The target was the antibiotic biosynthesis monooxygenase from Actinomadura.

Target sequence: MQKINIVRYQARPERADENQRLIEDVMAELGRDDPGGVRYAAFRLDGDTFLHIVVSEDGRDVLPSVPAFQEFQRELGDRLVPGTLSRTPAAQVGAYGFAAAEAAATAG

Starting nanobody sequence: QLQLVESGGGLVQAGGSLRLSCTASGRTDLMGWFRQGPGKEREFVASIGYFFGNTYYADSVKGRFTISRDNAKNTLYLQMNSLKSEDTAVYYCAKAKVILVDGRLIPVVEDGVWGKGTRVTVSS

Here is the predicted structure of the unmutated complex.
């Protein structure tokens, strides 16, 4: 069973570029290690706002154990504008163009 | 320097309830409760994440204890129900992280950051 979380927050202006670099480090580490069990996209919106879409497969919590993600989480609370973090569970109603490169090779 | 202050400990009859609180002096990421019973090693009790809000519980407390946090107050809570004598311990609030051991996420104390503890004694 997959679990989808949408996490949104506004970064402080002076910390937003740092926040983006930390996210880019997470994506690079995931690309190198290719652990599976997660699909993850992150976006920087206007106003130094960040949106993360995280899909976890079968109750596996992959990201918390990833060193780059732990570094992203270090001081995250200090990088955010207080009170702007929201977490919303979601159901996938469709996807186009996101999962094509990482699709499982299973016949189906 | 992050400061953590626990409160809410006390003497309670078996089957009773207590709520522990931990106030942090600043914003923290993953936080958790650990405890040390008489003559025992310090052990993990429960943790709650900031980014995902996910919770983890030791098997010994699952279904009886509930962890929560109030980010506006920088406060972590542990609601302890159906208390047993084996829950007698000093309870510590801690800054936490997870590590992967044999495919399992294991919460551990990060950077040695703990509070000074609050004592819970459960009498028969």
């Amino acid at each position: 069973m997959q679990k989808i979380n949408i996490v949104r927050y506004q970064a402080r202006p002076e910390r937003a570029d740092e926040n983006q670099r930390l996210i880019e480090d997470v994506m690079a580490e995931l690309g190198r290690d290719d652990p599976g069990g997660v699909r993850y996209a992150a976006f920087r919106l206007d106003g130094d706002t960040f949106l993360h879409i995280v899909v976890s497969e079968d109750g596996r919590d992959v990201l918390p154990s990833v060193p780059a993600f732990q570094e992203f989480q270090r001081e995250l609370g200090d990088r955010l504008v207080p009170g702007t973090l929201s977490r919303t569970p979601a159901a996938q109603v469709g996807a186009y163009g996101f999962a094509a490169a990482e699709a499982a090779a299973t016949a189906g | 320097q992050l400061q953590l202050v626990e409160s809410g400990g006390g003497l309670v009859q078996a089957g009773g309830s207590l709520r522990l609180s931990c106030t942090a002096s600043g914003r923290t990421d993953l936080m958790g409760w650990f405890r040390q019973g008489p003559g025992k090693e310090r052990e993990f009790v429960a943790s709650i994440g900031y980014f995902f809000g996910n919770t983890y519980y030791a098997d010994s407390v699952k279904g009886r204890f509930t962890i929560s946090r109030d980010n506006a107050k920088n406060t972590l809570y542990l609601q302890m129900n159906s208390l047993k004598s084996e829950d007698t311990a000093v309870y510590y609030c801690a800054k936490a992280k997870v590590i992967l051991v044999d495919g399992r996420l294991i919460p551990v104390v990060e950077d040695g950051v703990w509070g000074k503890g609050t004592r819970v004694t459960v009498s028969s």

All structures and binding outcomes were computed predictions, and none was tested experimentally.

The first candidate was Tyr50Val+Phe51Leu+Glu110Asp. Binder Tyr50 had rested against target Leu76, Gly77, Leu80 and Leu85, and Phe51 against Val7, His52, Phe69, Phe72 and Leu76, while Glu110 formed a salt bridge with target Arg74. Built from the starting design, this variant was predicted to be the weaker binder. It could not be placed reliably on the target, possibly because smaller side chains left hydrophobic surface uncovered.

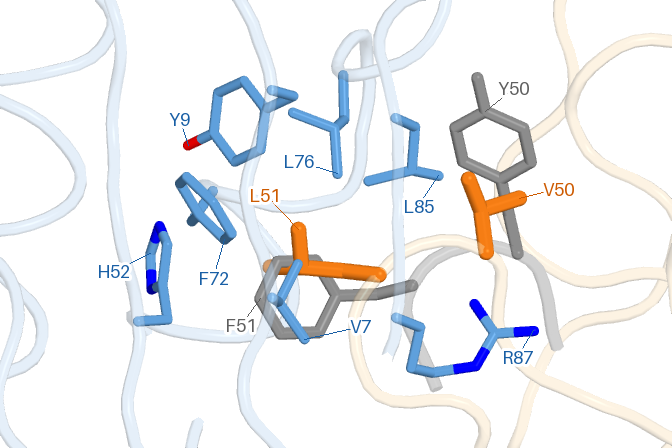
Phe51Leu and Tyr50Val near target Phe72, Leu76 and Leu85, with old side chains gray, new ones orange and target residues blue. These views use one predicted model apiece and draw its polar contacts as dashes; the description keeps to bonds found in a majority of the models.

Asp29Asn+Tyr50Leu+Phe51Thr replaced the same rings and Asp29, which had contacted target Gln73 and Arg74 and hydrogen-bonded to the Glu75 backbone. When these substitutions were introduced, the modelled complex was weaker. No dependable pose emerged, and lost aromatic packing was again a plausible cause.

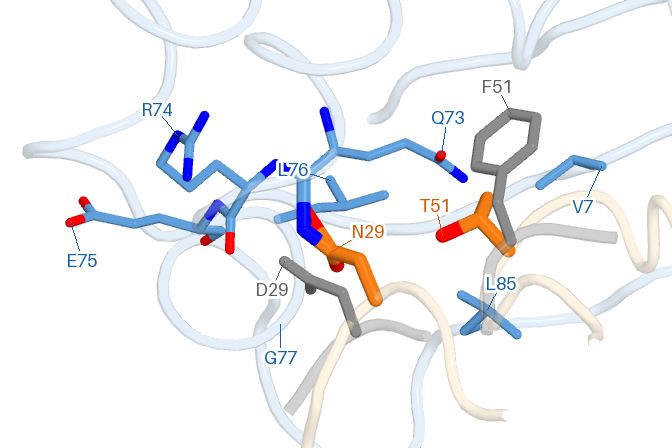
Phe51Thr and Asp29Asn near target Gln73, Arg74 and Leu76.

In Arg27Met+Asp29Ser+Phe52Met+Asp111Glu, the Asp29 change accompanied those of Arg27, beside target Gly77; Phe52, against target Asn5, Val54, Leu63 and Phe69; and Asp111, paired with target Arg74. Their computed effect was to leave binding about as it was, and they were not kept. Met27 and Glu111 had no stable partners, Ser29 grazed Arg74, and Met52 retained Val54 and Leu63. New packing of binder Asn54 against target Asp61 may have offset the losses.

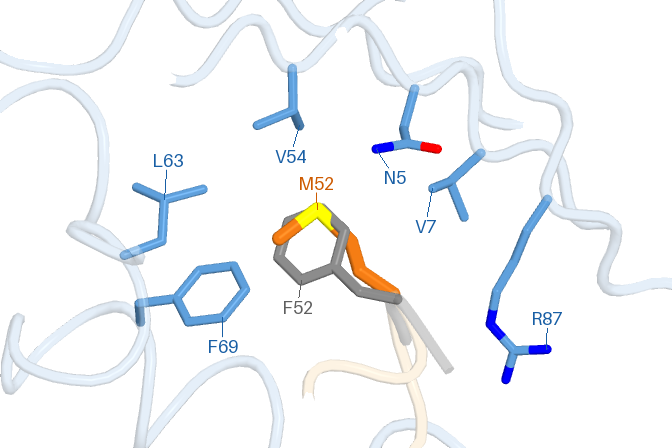
Phe52Met near target Val54, Leu63 and Phe69.

Tyr50Ile+Phe52Trp+Gly53Trp altered two rings on the target's hydrophobic surface and a glycine that skimmed target Arg87. Predicted binding was weaker than that of the working design, still the starting sequence. The pose was uncertain; adjacent tryptophans may have crowded the loop.

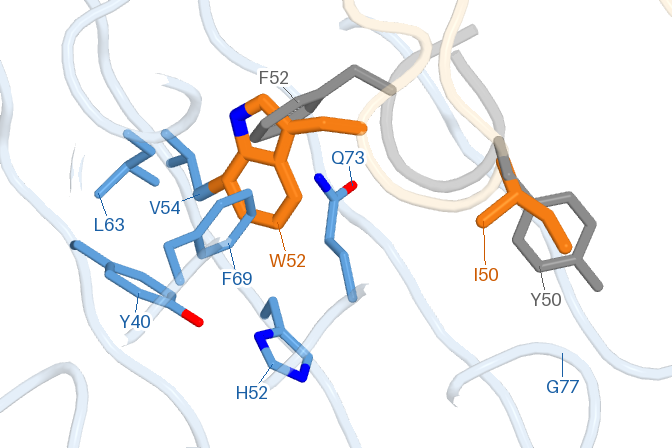
Phe52Trp and Tyr50Ile near target Leu63, Phe69 and Gly77.

Phe51Ile+Asn54Tyr+Val101Pro replaced the ring against target His52, Phe72 and Leu76, an asparagine just reaching target Asp61, and a valine without lasting contacts. This variant was predicted to be the stronger binder and became the working design. The pose shifted: Ile51 met target Leu76 and Leu85, and Tyr54 covered Asp61, Leu63, Pro64 and Phe69. Binder Phe52 took over target His52, Phe72 and Leu76, while Tyr50 left Leu76 and Leu80. The rearranged aromatic packing probably helped, although no substitution was tested alone.

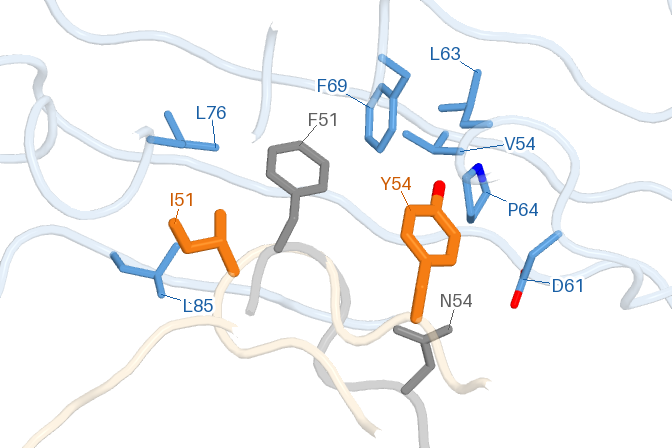
Phe51Ile and Asn54Tyr near target Asp61, Pro64, Phe69 and Leu76.

Of the residues changed in Leu30Ile+Ile99Leu+Leu100Ile+Ile106Lys, only Leu100 had steadily touched the target, at Pro67 and Gln70. With these substitutions, the modelled complex was tighter, and all were carried forward. Ile30 reached target Gln73, Leu99 met Pro64, and Ile100 moved to Pro64 and Ser65, while Lys106 remained unengaged. Different branching may have improved the fit without adding bulk.

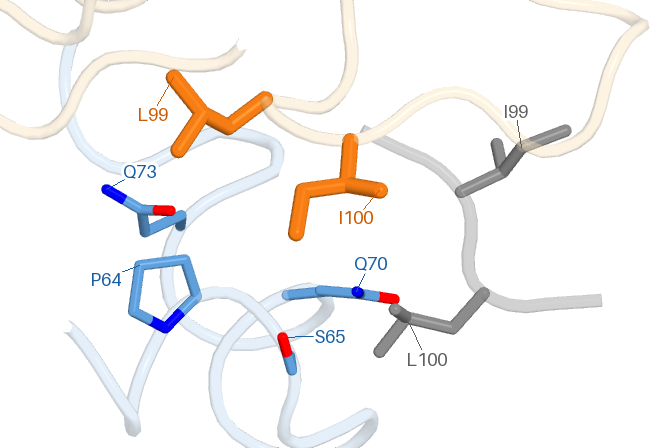
Leu100Ile and Ile99Leu near target Pro64, Ser65 and Gln70, with the old binder overlaid on the new pose.

Phe52Tyr+Gly53Asp+Tyr54Arg changed the glycine near target Arg87 and its neighbours. Phe52 had sat among target Val7, His52, Val54, Phe69, Phe72 and Leu76, and Tyr54 on the patch around Pro64. The computed effect was to weaken binding greatly, leaving no reliable pose. A hydroxyl in a largely nonpolar pocket, with new charges alongside, was probably costly to bury.

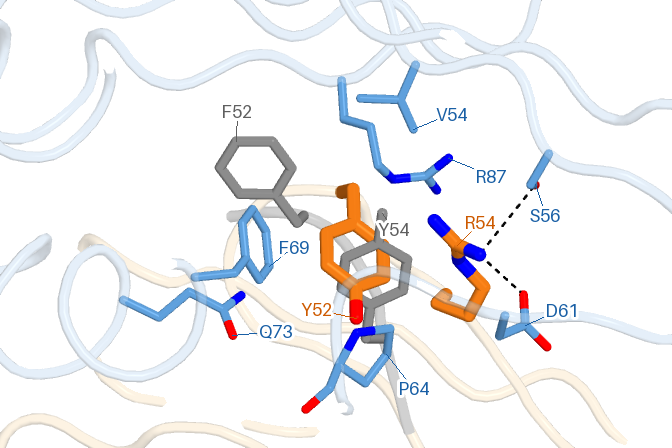
Phe52Tyr and Tyr54Arg near target Val54, Asp61 and Phe69.

In Ile30Met+Ile51Phe+Tyr54Phe, the outgoing residues had respectively touched target Gln73; Leu76, Leu80 and Leu85; and Asp61, Leu63, Pro64 and Phe69. This candidate's predicted binding was far weaker than that of the working design, and its placement was unresolved. Phe51 may no longer have fitted the shifted loop, or the Tyr54 hydroxyl may have mattered.

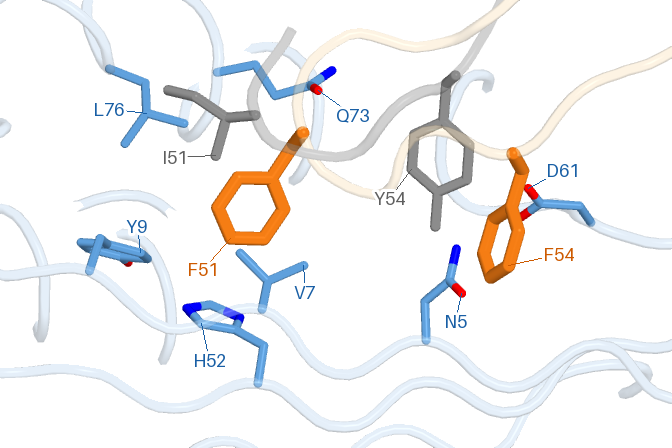
Ile51Phe and Tyr54Phe near target Val7, Asp61 and Leu76.

Gly49Ala+Lys97Ser+Val109Asp replaced a lysine that grazed target Arg74 and two residues without stable contacts. The variant was predicted to be the stronger binder and became the working design. Ser97 and binder Val98 settled against Arg74, Ala49 brushed target Gln73, and Asp109 stayed free. Binder Tyr56 gained a hydrogen bond to target Asp61, although Ile100 lost Ser65 and Arg27 approached the like-charged target Arg12. Removing a positive charge beside Arg74 plausibly contributed.

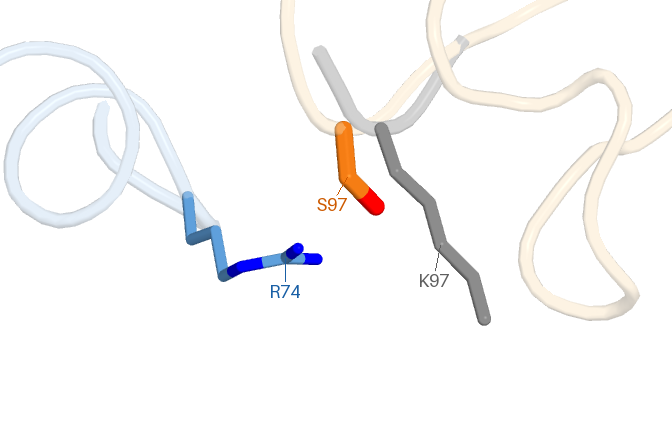
Lys97Ser beside target Arg74.

Ile30Ala+Ile51Leu+Tyr54Asn+Ser97Lys altered the residues lying against target Gln73, the leucine cluster around Leu80, the Pro64 patch and Arg74, respectively. When it was introduced, the modelled complex was far weaker. No trustworthy pose remained, so reduced packing and renewed charge repulsion were only possible explanations.

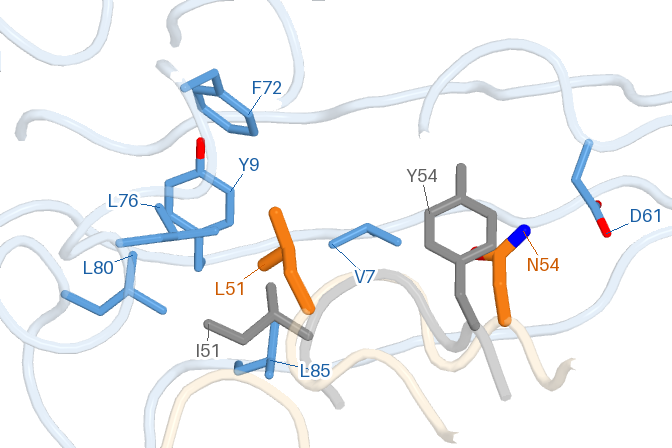
Ile51Leu and Tyr54Asn near target Asp61, Leu76, Leu80 and Leu85.

Before Tyr54Asn+Ser97Lys+Ile100Leu, Tyr54 had covered target Asp61, Pro64 and Phe69, Ser97 had touched Arg74, and Ile100 had skimmed Pro64 and Gln70. The substitutions greatly weakened predicted binding. Asn54 offered only a hydrogen bond to Asp61, Leu100 grazed Pro64, and Lys97 lay against Arg74, which binder Val98 no longer reached. A polar contact apparently could not replace the ring's packing, though the lysine may have shared the blame.

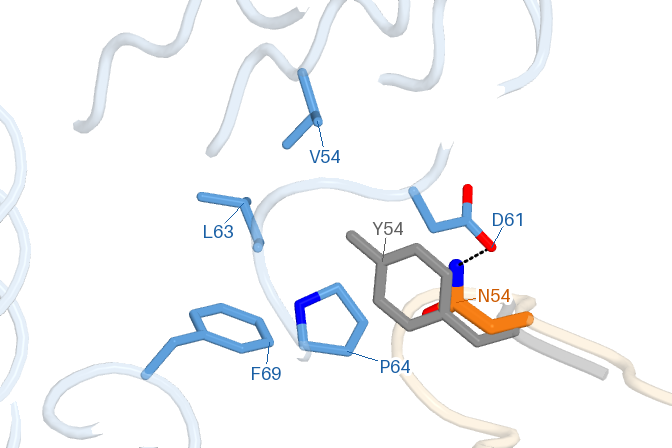
Tyr54Asn near target Asp61, Pro64 and Phe69.

Ser97Asp+Val98Glu+Pro101Glu placed acids where Ser97 had met target Arg74, Val98 had met Gln70 and Arg74, and Pro101 had met Pro64 and Ser65. Computed binding was weaker than that of the working design. Asp97 formed a salt bridge with Arg74, but Glu98 lay near target Glu71, Glu101 disengaged, and binder Tyr56 lost its hydrogen bond. Repulsion and lost packing likely outweighed the new ion pair.

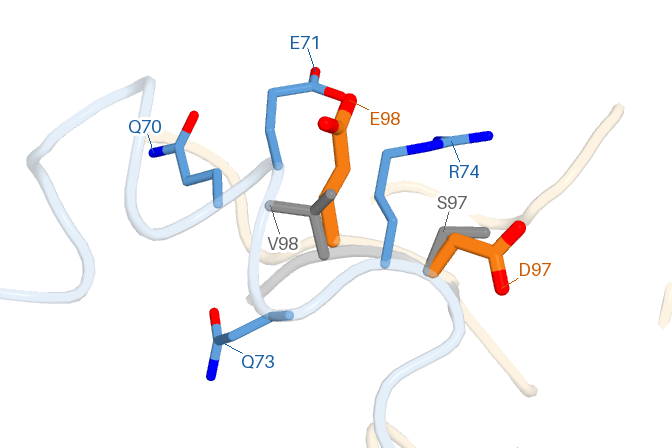
Val98Glu and Ser97Asp near target Gln70, Glu71 and Arg74.

Tyr54Asn+Tyr56Thr+Val98Thr replaced both tyrosines contacting target Asp61 and the valine against target Gln70 and Arg74. This variant was predicted to be much the weaker binder. Asn54 hydrogen-bonded to Asp61 but left Pro64 and Phe69, Thr56 found no partner, and Thr98 kept only Gln70. Binder Leu99 gained contact with Pro64, seemingly too little to compensate for the missing rings.

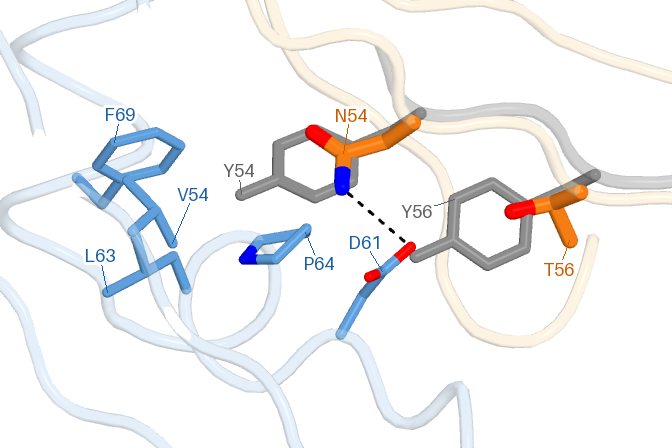
Tyr54Asn and Tyr56Thr near target Asp61, Pro64 and Phe69.

Gly53Gln+Tyr56Asn+Val98Tyr changed the glycine near target Arg87, the tyrosine bonded to Asp61 and the valine on Gln70 and Arg74. With these substitutions, the modelled complex was weaker. Tyr98 preserved the valine's contacts, and Gln53 and binder Tyr50 leaned on Arg87. However, Asn56 did not reach Asp61, and binder Ile51 lost its backbone hydrogen bond to Arg87, losses that may have exceeded the gains.

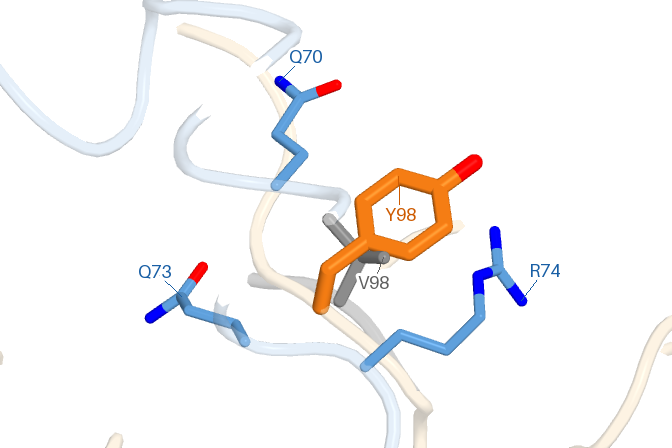
Val98Tyr near target Gln70, Gln73 and Arg74.

In Tyr50Glu+Phe52Trp+Ile100Gln, the outgoing Tyr50 had rested on target Leu85, Phe52 had filled the pocket around Phe72, and Ile100 had brushed Pro64 and Gln70. The computed effect was to weaken binding sharply. Glu50 traded Leu85 for a salt bridge with target Arg87, Trp52 kept the same neighbours, and Gln100 disengaged. Binder Arg27 and Val98 lost target Pro82 and Arg74, respectively. Lost nonpolar packing, and perhaps crowding by tryptophan, may have been responsible.

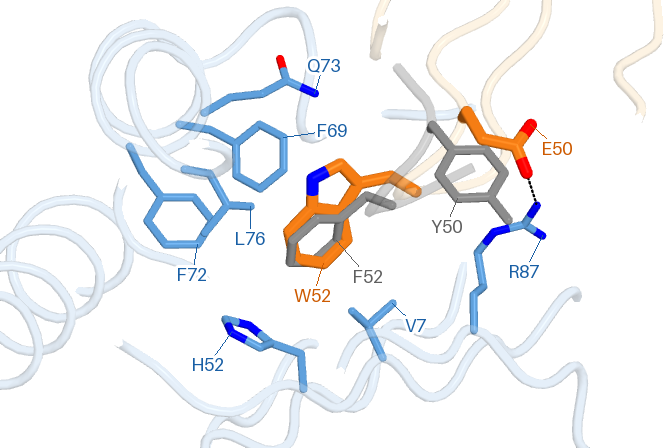
Phe52Trp and Tyr50Glu near target Phe69, Phe72 and Arg87.

Gly53Tyr+Ser97Arg+Val98Ile replaced the glycine skimming target Arg87 and two residues lying against target Arg74. Predicted binding was weaker than that of the working design. Tyr53 met Arg87, but Arg97 brought positive charge close to Arg74, a likely penalty, and Ile98 retained only Gln70. Binder Tyr56 and Pro101 also lost target Asp61 and Ser65, respectively.

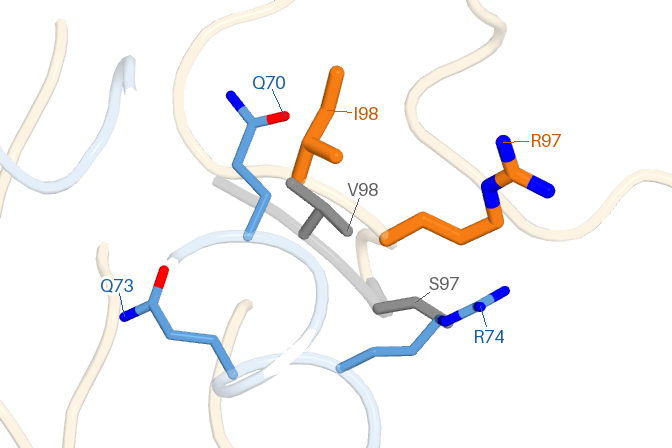
Val98Ile and Ser97Arg near target Gln70, Gln73 and Arg74.

The best design carried Leu30Ile+Gly49Ala+Phe51Ile+Asn54Tyr+Lys97Ser+Ile99Leu+Leu100Ile+Val101Pro+Ile106Lys+Val109Asp. It was predicted to bind far better than the starting nanobody, with moderate confidence in the modelled interface.

Final sequence: QLQLVESGGGLVQAGGSLRLSCTASGRTDIMGWFRQGPGKEREFVASIAYIFGYTYYADSVKGRFTISRDNAKNTLYLQMNSLKSEDTAVYYCAKASVLIPDGRLKPVDEDGVWGKGTRVTVSS

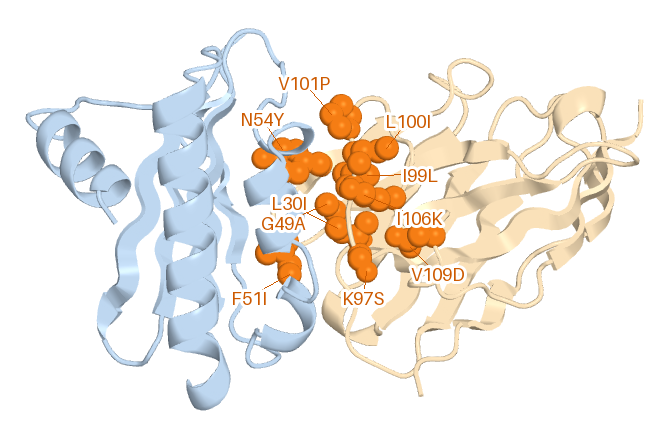
The whole final complex, with the target pale blue, the binder pale orange and side chains that differ from the start as orange spheres.

Overall, the predictions favored a hydrophobic core built from binder positions 50 to 54. Tyr50 and the branched Ile51 covered the target's leucine cluster while hydrogen-bonding through the backbone to Arg87. Phe52 filled the pocket around target Phe69 and Phe72, and Tyr54 spanned target Asp61, Pro64 and Phe69, supported by the hydrogen bond from Tyr56 to Asp61. Around target Arg74, the preferred arrangement was a small neutral Ser97, a compact nonpolar Val98 and an acidic Asp111. Ile30 on target Gln73 and Pro101 on target Pro64 and Ser65 completed the rim.

Because substitutions always came in groups, individual preferences remained inferences. The predictions argued against removing the tyrosines at binder positions 50, 54 and 56, enlarging Phe52 or Gly53, and exchanging Ile51 once the pose had shifted. They also disfavored a positive charge at position 97 beside target Arg74 and a negative one at position 98 beside target Glu71.